# Tuning a nanobody against a Paenibacillus nuclear transport factor 2 family protein

Target sequence: MVDVQLFLRRYNEVWNEPDAERRRRRIAELWTEEGAHYMETNAFVGHVAIEDRIRSTYERYVGTGEYIFEIDSSFNYHHDAVRLRWFMVPQSGGNVVAAGTVFILLDQYGRIQTDYQFSDAI

Starting nanobody, numbered sequentially along the chain: EVQLVESGGGQVETGGSLRLSCQASGSLSDLSRVAWFRQRPGKEREFVATIFILFGSTTYGSSVKGRFTISRDNAKSTVYLQMNSLKPEDTAVYYCYARSGLSFSWGQGTQVTVSS

Here is the predicted structure of the unmutated complex.
């Protein structure tokens, strides 16, 4: 039985994690070894590629002190699939500057086999 | 749009304590994050503390870590800021802030004054 709230917490935390070793560990806990992270224009397969993707995003947006990533309080989960919304927001508390949806396919142990990240209009 | 009502501000001596309350107009479960910010005289608004509603995790600004605690009561739709070991530097208007989806709200603020 997948603990979806724990999964969502870990997923949200990994995008905001400043420590490189902790980030790598959390990615290995979250994605299967052959796990795939798909964006509209790019694909990242395996822990190394996914870590590079998450690290560069952190450095560009969060590590500067400008933004933080949040997951919406609502989500859908059934048949080992999660649909969630994410937001990129100023750390100062202003308007959302980017938003999207992630569709996630989990294995029987609650690890990500494939996730699809979409950008949404705001 | 969620409405936020702050209370609990006032005057207190250095070393004292106050507890601020922020009551939300709806269920806290509809929010993603509730936070406290403050604006000290002549300064920009600064981050104080946050609680992520779904997870219950908290973070604090460096100037208040160890002295302030953010918490919540879901039944009362209320988030609290317990402020201990207060210093004159903590004198500010304290604002509650909440997010839901693309929306956010600020409270109107509550004054905290710490006398020496």
């Amino acid at each position: 039985m997948v603990d979806v709230q724990l999964f969502l917490r870990r997923y949200n935390e990994v995008w905001n994690e400043p420590d490189a070793e902790r980030r790598r560990r959390r990615i290995a806990e979250l994605w299967t070894e052959e796990g795939a992270h798909y964006m509209e224009t790019n694909a990242f397969v395996g822990h190394v590629a996914i870590e590079d993707r998450i690290r560069s995003t952190y450095e560009r947006y969060v590590g500067t002190g400008e933004y933080i990533f949040e997951i919406d309080s609502s989500f859908n989960y059934h048949h080992d699939a999660v649909r969630l919304r994410w937001f990129m927001v100023p750390q100062s508390g202003g308007n959302v500057v980017a938003a999207g949806t992630v569709f996630i396919l989990l294995d029987q142990y609650g690890r990500i086999q494939t996730d699809y990240q979409f950008s949404d209009a705001i | 749009e969620v409405q936020l009502v702050e209370s609990g501000g006032g005057q207190v001596e250095t070393g004292g304590s106050l507890r601020l309350s922020c009551q939300a107009s709806g269920s806290l479960s509809d929010l993603s994050r509730v936070a406290w910010f403050r604006q000290r005289p002549g300064k920009e608004r600064e981050f104080v503390a946050t609680i992520f509603i779904l997870f219950g995790s908290t973070t604090y600004g460096s100037s208040v870590k160890g002295r302030f605690t953010i918490s919540r009561d879901n039944a009362k739709s209320t988030v609290y800021l317990q402020m201990n070991s207060l210093k004159p530097e903590d004198t500010a208007v304290y604002y509650c802030y909440a997010r839901s989806g693309l929306s956010f709200s600020w409270g109107q603020g509550t004054q905290v004054t710490v006398s020496s």

All structures and binding changes here were computed, and none was measured in the lab.

## CDR1 and CDR2

The first variant was Phe55Trp, in the binder's CDR2, where Phe55 lay against the target's helical residues Leu8, Arg9 and Asn12. It improved predicted binding and became the best design so far. Tryptophan kept those contacts and added Ile71, so its larger ring probably covered more of the patch.

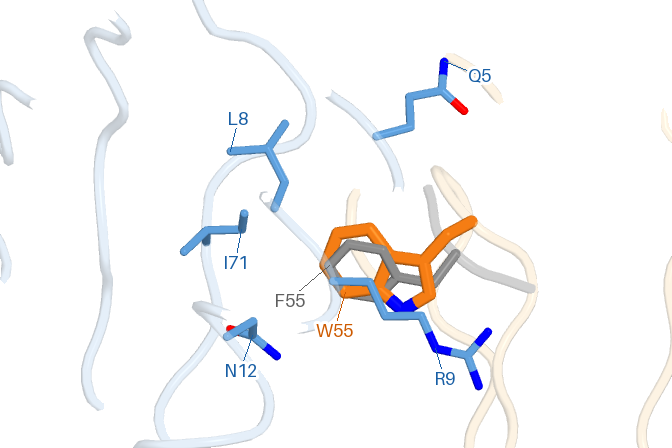
Phe55Trp (old side chain gray, new one orange) with target residues in blue, including Leu8, Arg9, Asn12 and Ile71. In every panel, a dashed line is a polar contact in that particular model; only those that persist from model to model count as bonds in the text.

In CDR1, Ser32 only grazed the target's Glu70, Ile71 and Ser73. Carrying Ser32Asn, the binder was predicted to attach more firmly, and the mutation was kept. The longer amide formed a hydrogen bond to Ser73, a plausible source of the gain, and the binder's Arg33 picked up packing against target Glu70.

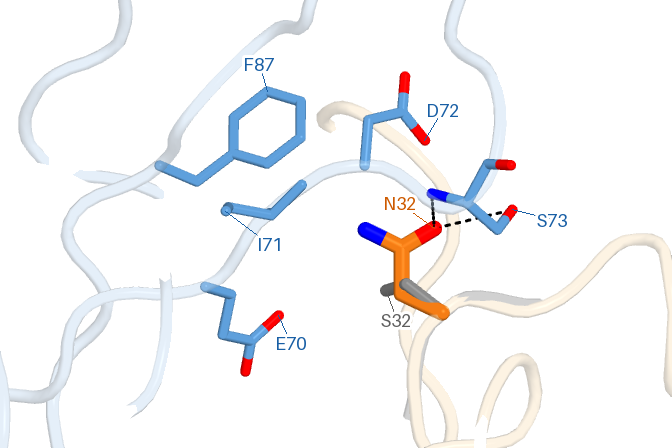
Ser32Asn with target Glu70, Ile71 and Ser73.

Let's talk about Phe52Lys, at a CDR2 position that just brushed the target's Asn12 and Glu70. It hurt predicted binding badly and was dropped. Lysine formed no salt bridge with Glu70, and the binder's Leu54 lost target Phe75. Perhaps the ring had been supporting the loop's shape.

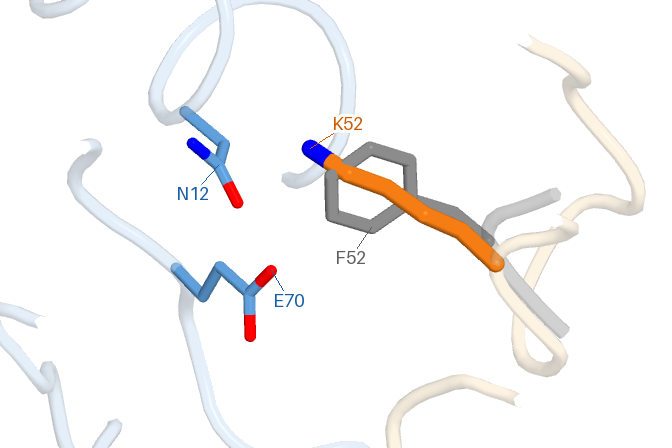
Phe52Lys with target Asn12 and Glu70.

## CDR3 and the residues around target Glu70

Leu102Phe changed a CDR3 residue resting on the target's Phe87, Val96 and Ile122. Predicted binding hardly moved, so leucine stayed. The ring also reached Ala99, but leucine apparently covered this hydrophobic patch well enough.

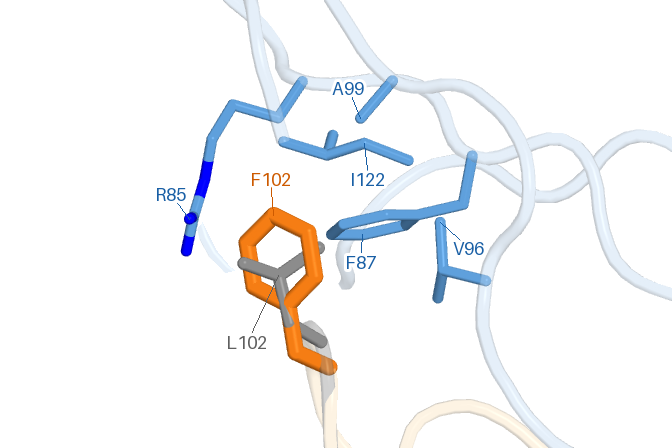
Leu102Phe with target Phe87, Val96, Ala99 and Ile122.

Phe52Leu revisited the binder ring that skimmed target Asn12 and Glu70. This variant was expected to attach far less firmly and was discarded. It gave no reliable model of the complex. Together with the lysine result, that suggested position 52 needed an aromatic ring, with hydrophobicity alone being insufficient.

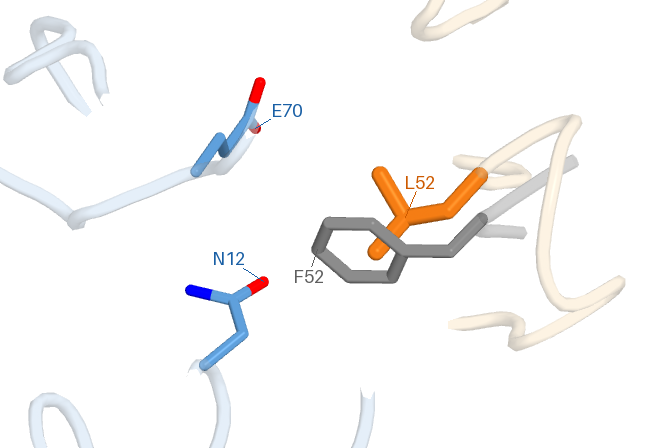
Phe52Leu with target Asn12 and Glu70.

Next came Arg33Tyr in CDR1, where arginine packed against target Glu70 and formed a salt bridge with it. The mutation severely hurt predicted binding and was left behind. The binder could not be placed with confidence, most likely because neutral tyrosine could not replace the charge pair.

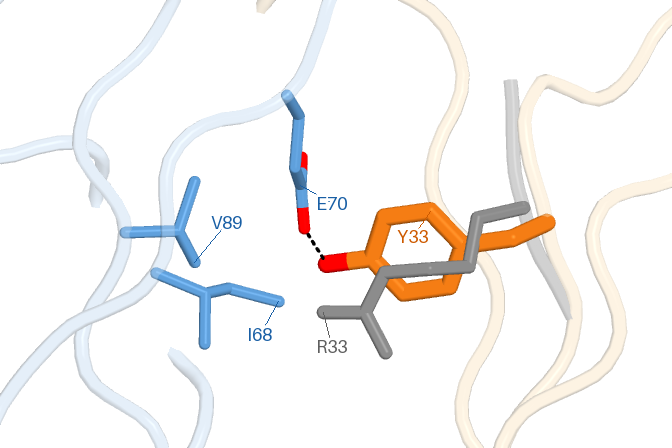
Arg33Tyr with target Ile68, Glu70 and Val89.

Leu54Arg/Arg99Ala changed CDR2 and CDR3 together. Leu54 had touched the target's Gln5, Ser73 and Phe75, while Arg99 lay against Val89 and Glu70, forming a salt bridge with the latter. The pair greatly impaired predicted binding and was dropped, with no dependable complex to inspect. Losing the leucine's packing, the salt bridge or both could have been responsible.

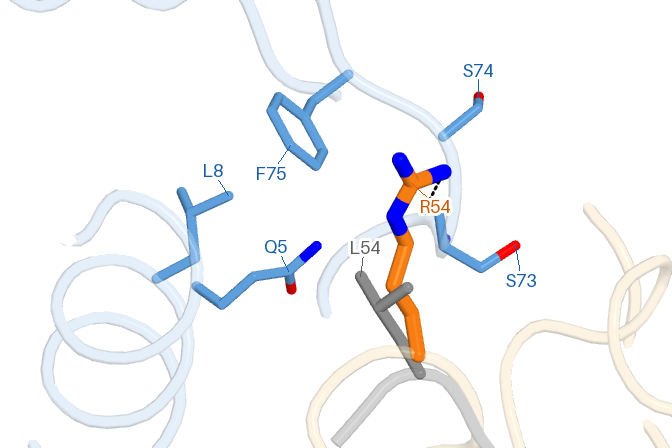
Leu54Arg with target Gln5, Ser73 and Phe75.

Asn32Met replaced the CDR1 amide that was hydrogen bonded to target Ser73. Carrying it, the binder was predicted to hold on much more weakly, so asparagine stayed. Methionine touched the target's Glu70, Asp72 and Phe87 but made no hydrogen bond, and the binder's Leu54, Arg99 and Leu102 lost Phe75, Glu70 and Ile122, respectively. A purely nonpolar side chain seemed a poor match for this largely polar spot.

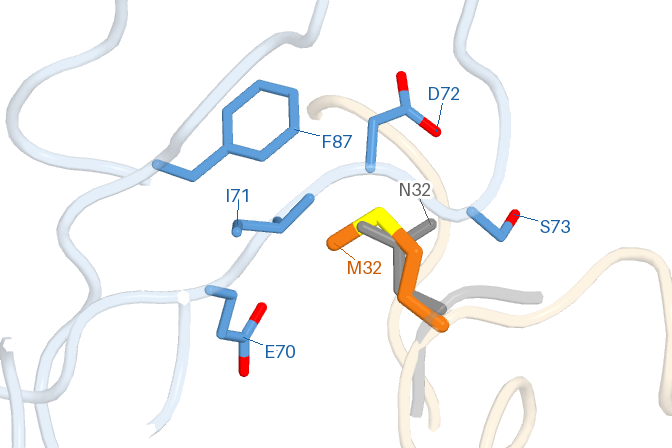
Asn32Met with target Glu70, Asp72, Ser73 and Phe87.

## The target's Gly93–Gly94 loop and the CDR2 face

Now consider Phe52Tyr/Tyr97Glu. Phe52 had only slight contact with target Asn12 and Glu70, while Tyr97 in CDR3 rested on Gly93 and hydrogen bonded to the Gly94 backbone. The pair helped predicted binding and became the best design so far.

Tyr52 packed against target Glu70 and hydrogen bonded to it, and Glu97 kept the bond to Gly94. The binder's Arg99 also bonded to the Gly94 backbone, and framework residues Phe37 and Trp106 gained contact with Gly93. In exchange, Arg33 and Arg99 lost packing on Glu70, and Leu102 lost Ile122. Adding a hydroxyl while keeping the ring at 52 was a plausible benefit, but neither mutation was tested alone.

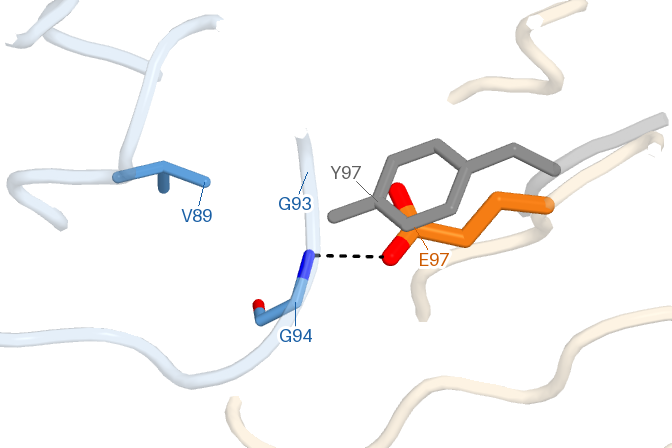
Tyr97Glu with target Val89, Gly93 and Gly94.

Leu54Glu put an acid where the CDR2 leucine lay against target Gln5 and Ser73. It sharply impaired predicted binding and was not kept. Glutamate hydrogen bonded to Gln5 and still touched Ser73, while the binder's Trp55 traded target Arg9 for Ser73. The new bond probably could not repay the cost of partly burying a charge.

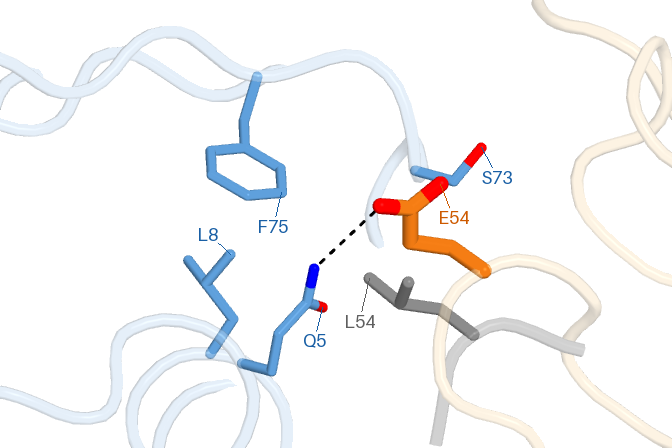
Leu54Glu with target Gln5, Ser73 and Phe75.

Glu97Asp shortened the CDR3 side chain that bonded to the target's Gly94 backbone. With it, the binder was expected to attach less firmly, so glutamate stayed. Aspartate scarcely reached Gly93 and Gly94, and the binder's Tyr52 lost its hydrogen bond to Glu70. Since tyrosine and glutamate had both reached Gly94, length appeared to matter more than charge.

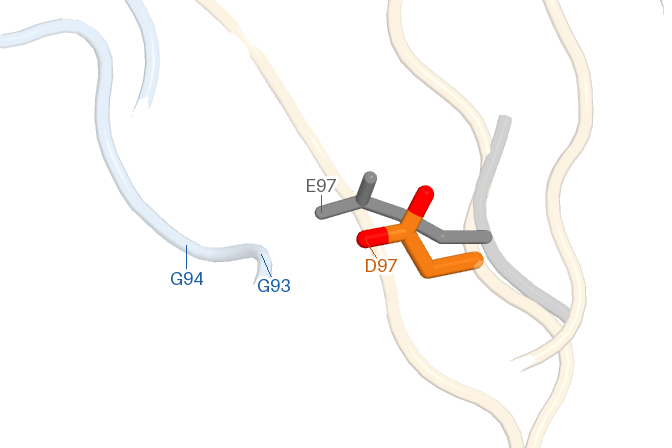
Glu97Asp with target Gly93 and Gly94.

Then there was Trp55Leu, replacing the CDR2 ring spread over target Leu8, Arg9, Asn12 and Ile71. It hurt predicted binding and was set aside. Leucine reached only Leu8 and Arg9, consistent with this patch favoring a broad ring. Elsewhere, the binder's Glu97 gained packing on Gly93, and Arg99 gained Glu70 and Phe87 but lost its bond to Gly94.

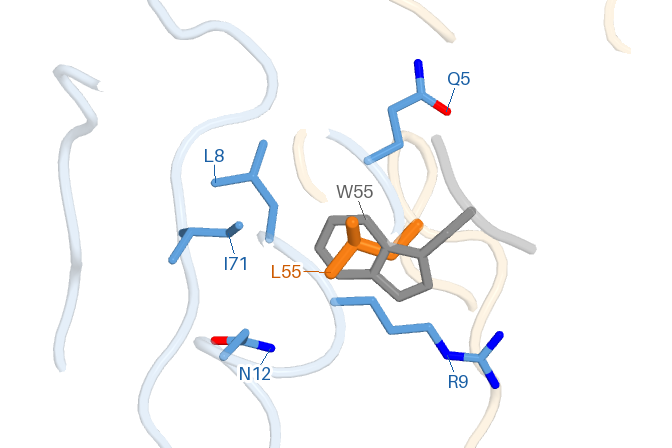
Trp55Leu with target Leu8, Arg9, Asn12 and Ile71.

## Binder positions 54, 102, 99 and 32

Leu54Met offered a more flexible side chain where leucine met target Gln5 and Ser73. It left predicted binding about the same, and leucine was retained. Methionine kept those contacts and added Phe75, suggesting that another sizable nonpolar residue could do the same job.

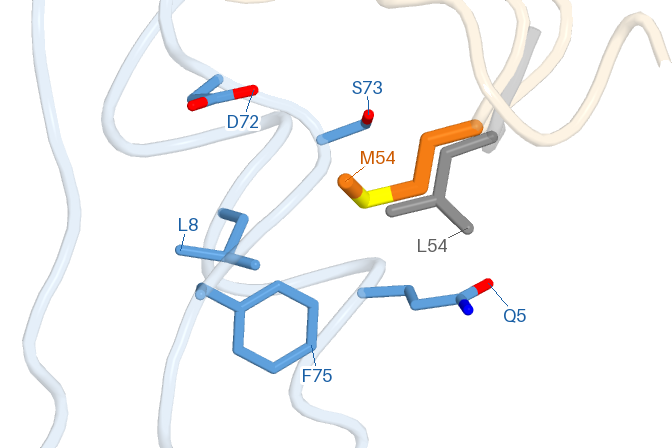
Leu54Met with target Gln5, Ser73 and Phe75.

Leu102Val trimmed the CDR3 residue that now sat on target Phe87 and Val96. This variant was predicted to attach about as firmly and was not adopted. Valine held both contacts, while the binder's Arg33 and Glu97 gained packing on Glu70 and Gly93, respectively. With phenylalanine also neutral, the patch seemed tolerant of different hydrophobic sizes.

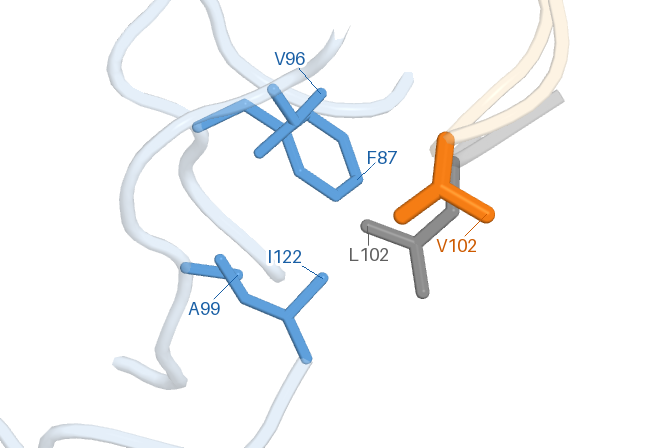
Leu102Val with target Phe87 and Val96.

Let's look at Leu54Gln/Arg99Lys. Leu54 touched target Gln5 and Ser73, while Arg99 paired with Glu70, packed on Val89 and bonded to the Gly94 backbone. The combination was very damaging to predicted binding and was dropped. No trustworthy complex emerged. Glutamine may have been too polar, or lysine unable to match arginine's reach and hydrogen bonding, but the effects could not be separated.

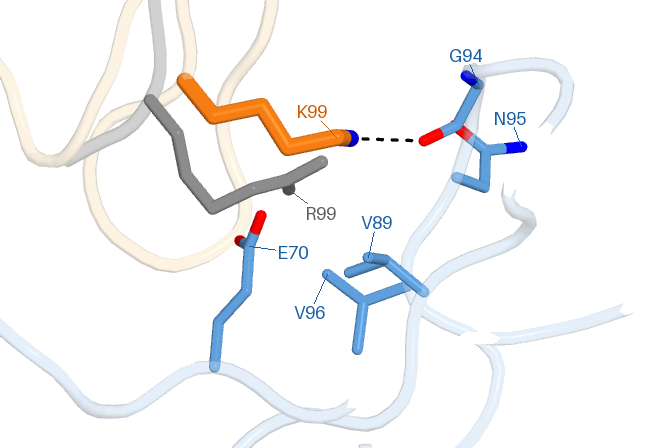
Arg99Lys with target Glu70, Val89 and Gly94.

Leu54Thr put a short, branched residue in place of the leucine against target Gln5 and Ser73. It impaired predicted binding, so leucine stayed again. Threonine made only marginal contact with either, and was probably too short to fill the space.

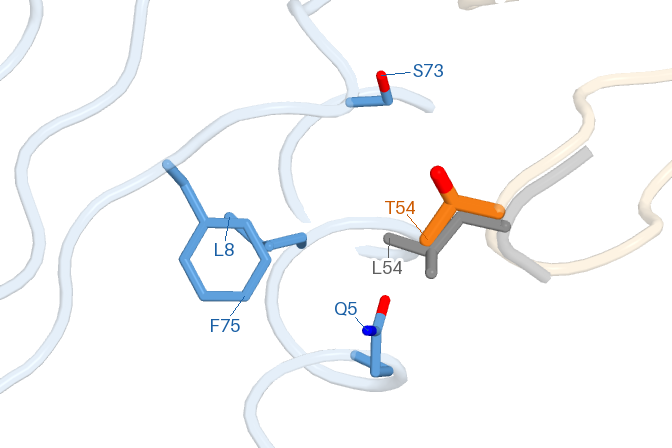
Leu54Thr with target Gln5 and Ser73.

Asn32Tyr changed the CDR1 amide, by now hydrogen bonded to target Asp72 and the Ile71 backbone. Carrying it, the binder was predicted to attach more firmly, and it was kept. Tyrosine hydrogen bonded to Glu70 and packed against Glu70, Asp72, Ser73 and Phe87. The binder's Arg33 regained packing on Glu70 and Leu102 regained Ile122, although Arg99 lost its salt bridge. Tyrosine probably succeeded by combining packing with the hydrogen bond that methionine had lacked.

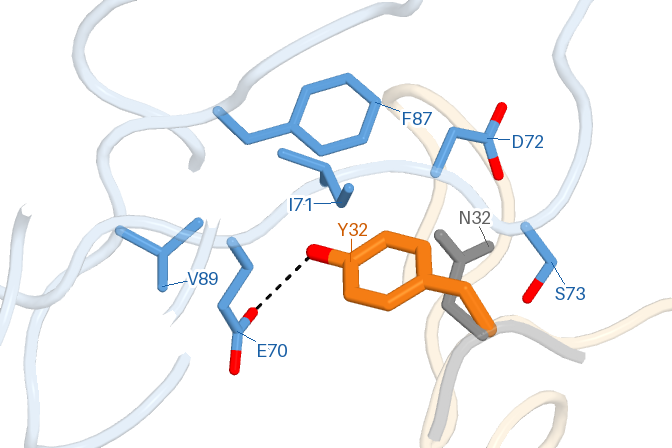
Asn32Tyr with target Glu70, Asp72, Ser73 and Phe87.

## The whole interface

That variant, Ser32Tyr/Phe52Tyr/Phe55Trp/Tyr97Glu relative to the start, was the best overall. Its predicted binding was far better than the starting nanobody's, and its interface was modelled with confidence.

Final sequence: EVQLVESGGGQVETGGSLRLSCQASGSLSDLYRVAWFRQRPGKEREFVATIYILWGSTTYGSSVKGRFTISRDNAKSTVYLQMNSLKPEDTAVYYCEARSGLSFSWGQGTQVTVSS

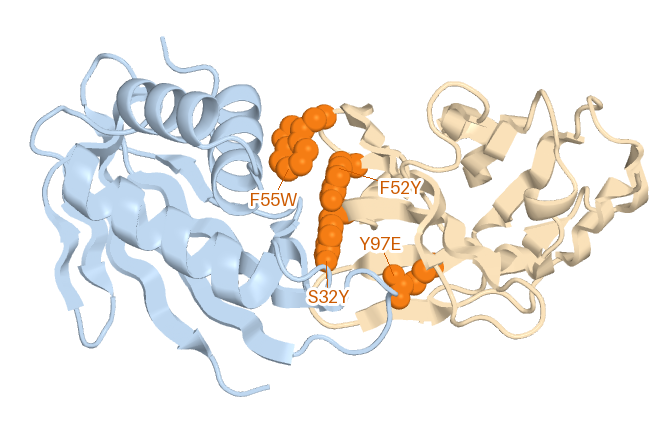
The final complex, with the target pale blue, the binder pale orange and the side chains that differ from the start as orange spheres.

The predictions favored surrounding the target's Glu70 with a positive charge from the binder's Arg33 and hydrogen-bonding aromatic rings at 32 and 52. They also favored a broad ring at binder position 55 against target Leu8, Arg9 and Ile71, and leucine or methionine at 54 beside Gln5, Ser73 and Phe75.

In CDR3, they preferred a side chain at 97 long enough to hydrogen bond to the target's Gly94 backbone. Position 102 accepted valine, leucine or phenylalanine against target Phe87 and Val96. Arg99 looked safest left alone, although it was only ever changed alongside position 54.

The predictions argued against removing the charge at 33 or the ring at 52, using a purely nonpolar residue at 32, putting an acid or a short polar residue at 54, and shrinking 55 or 97 to leucine or aspartate, respectively.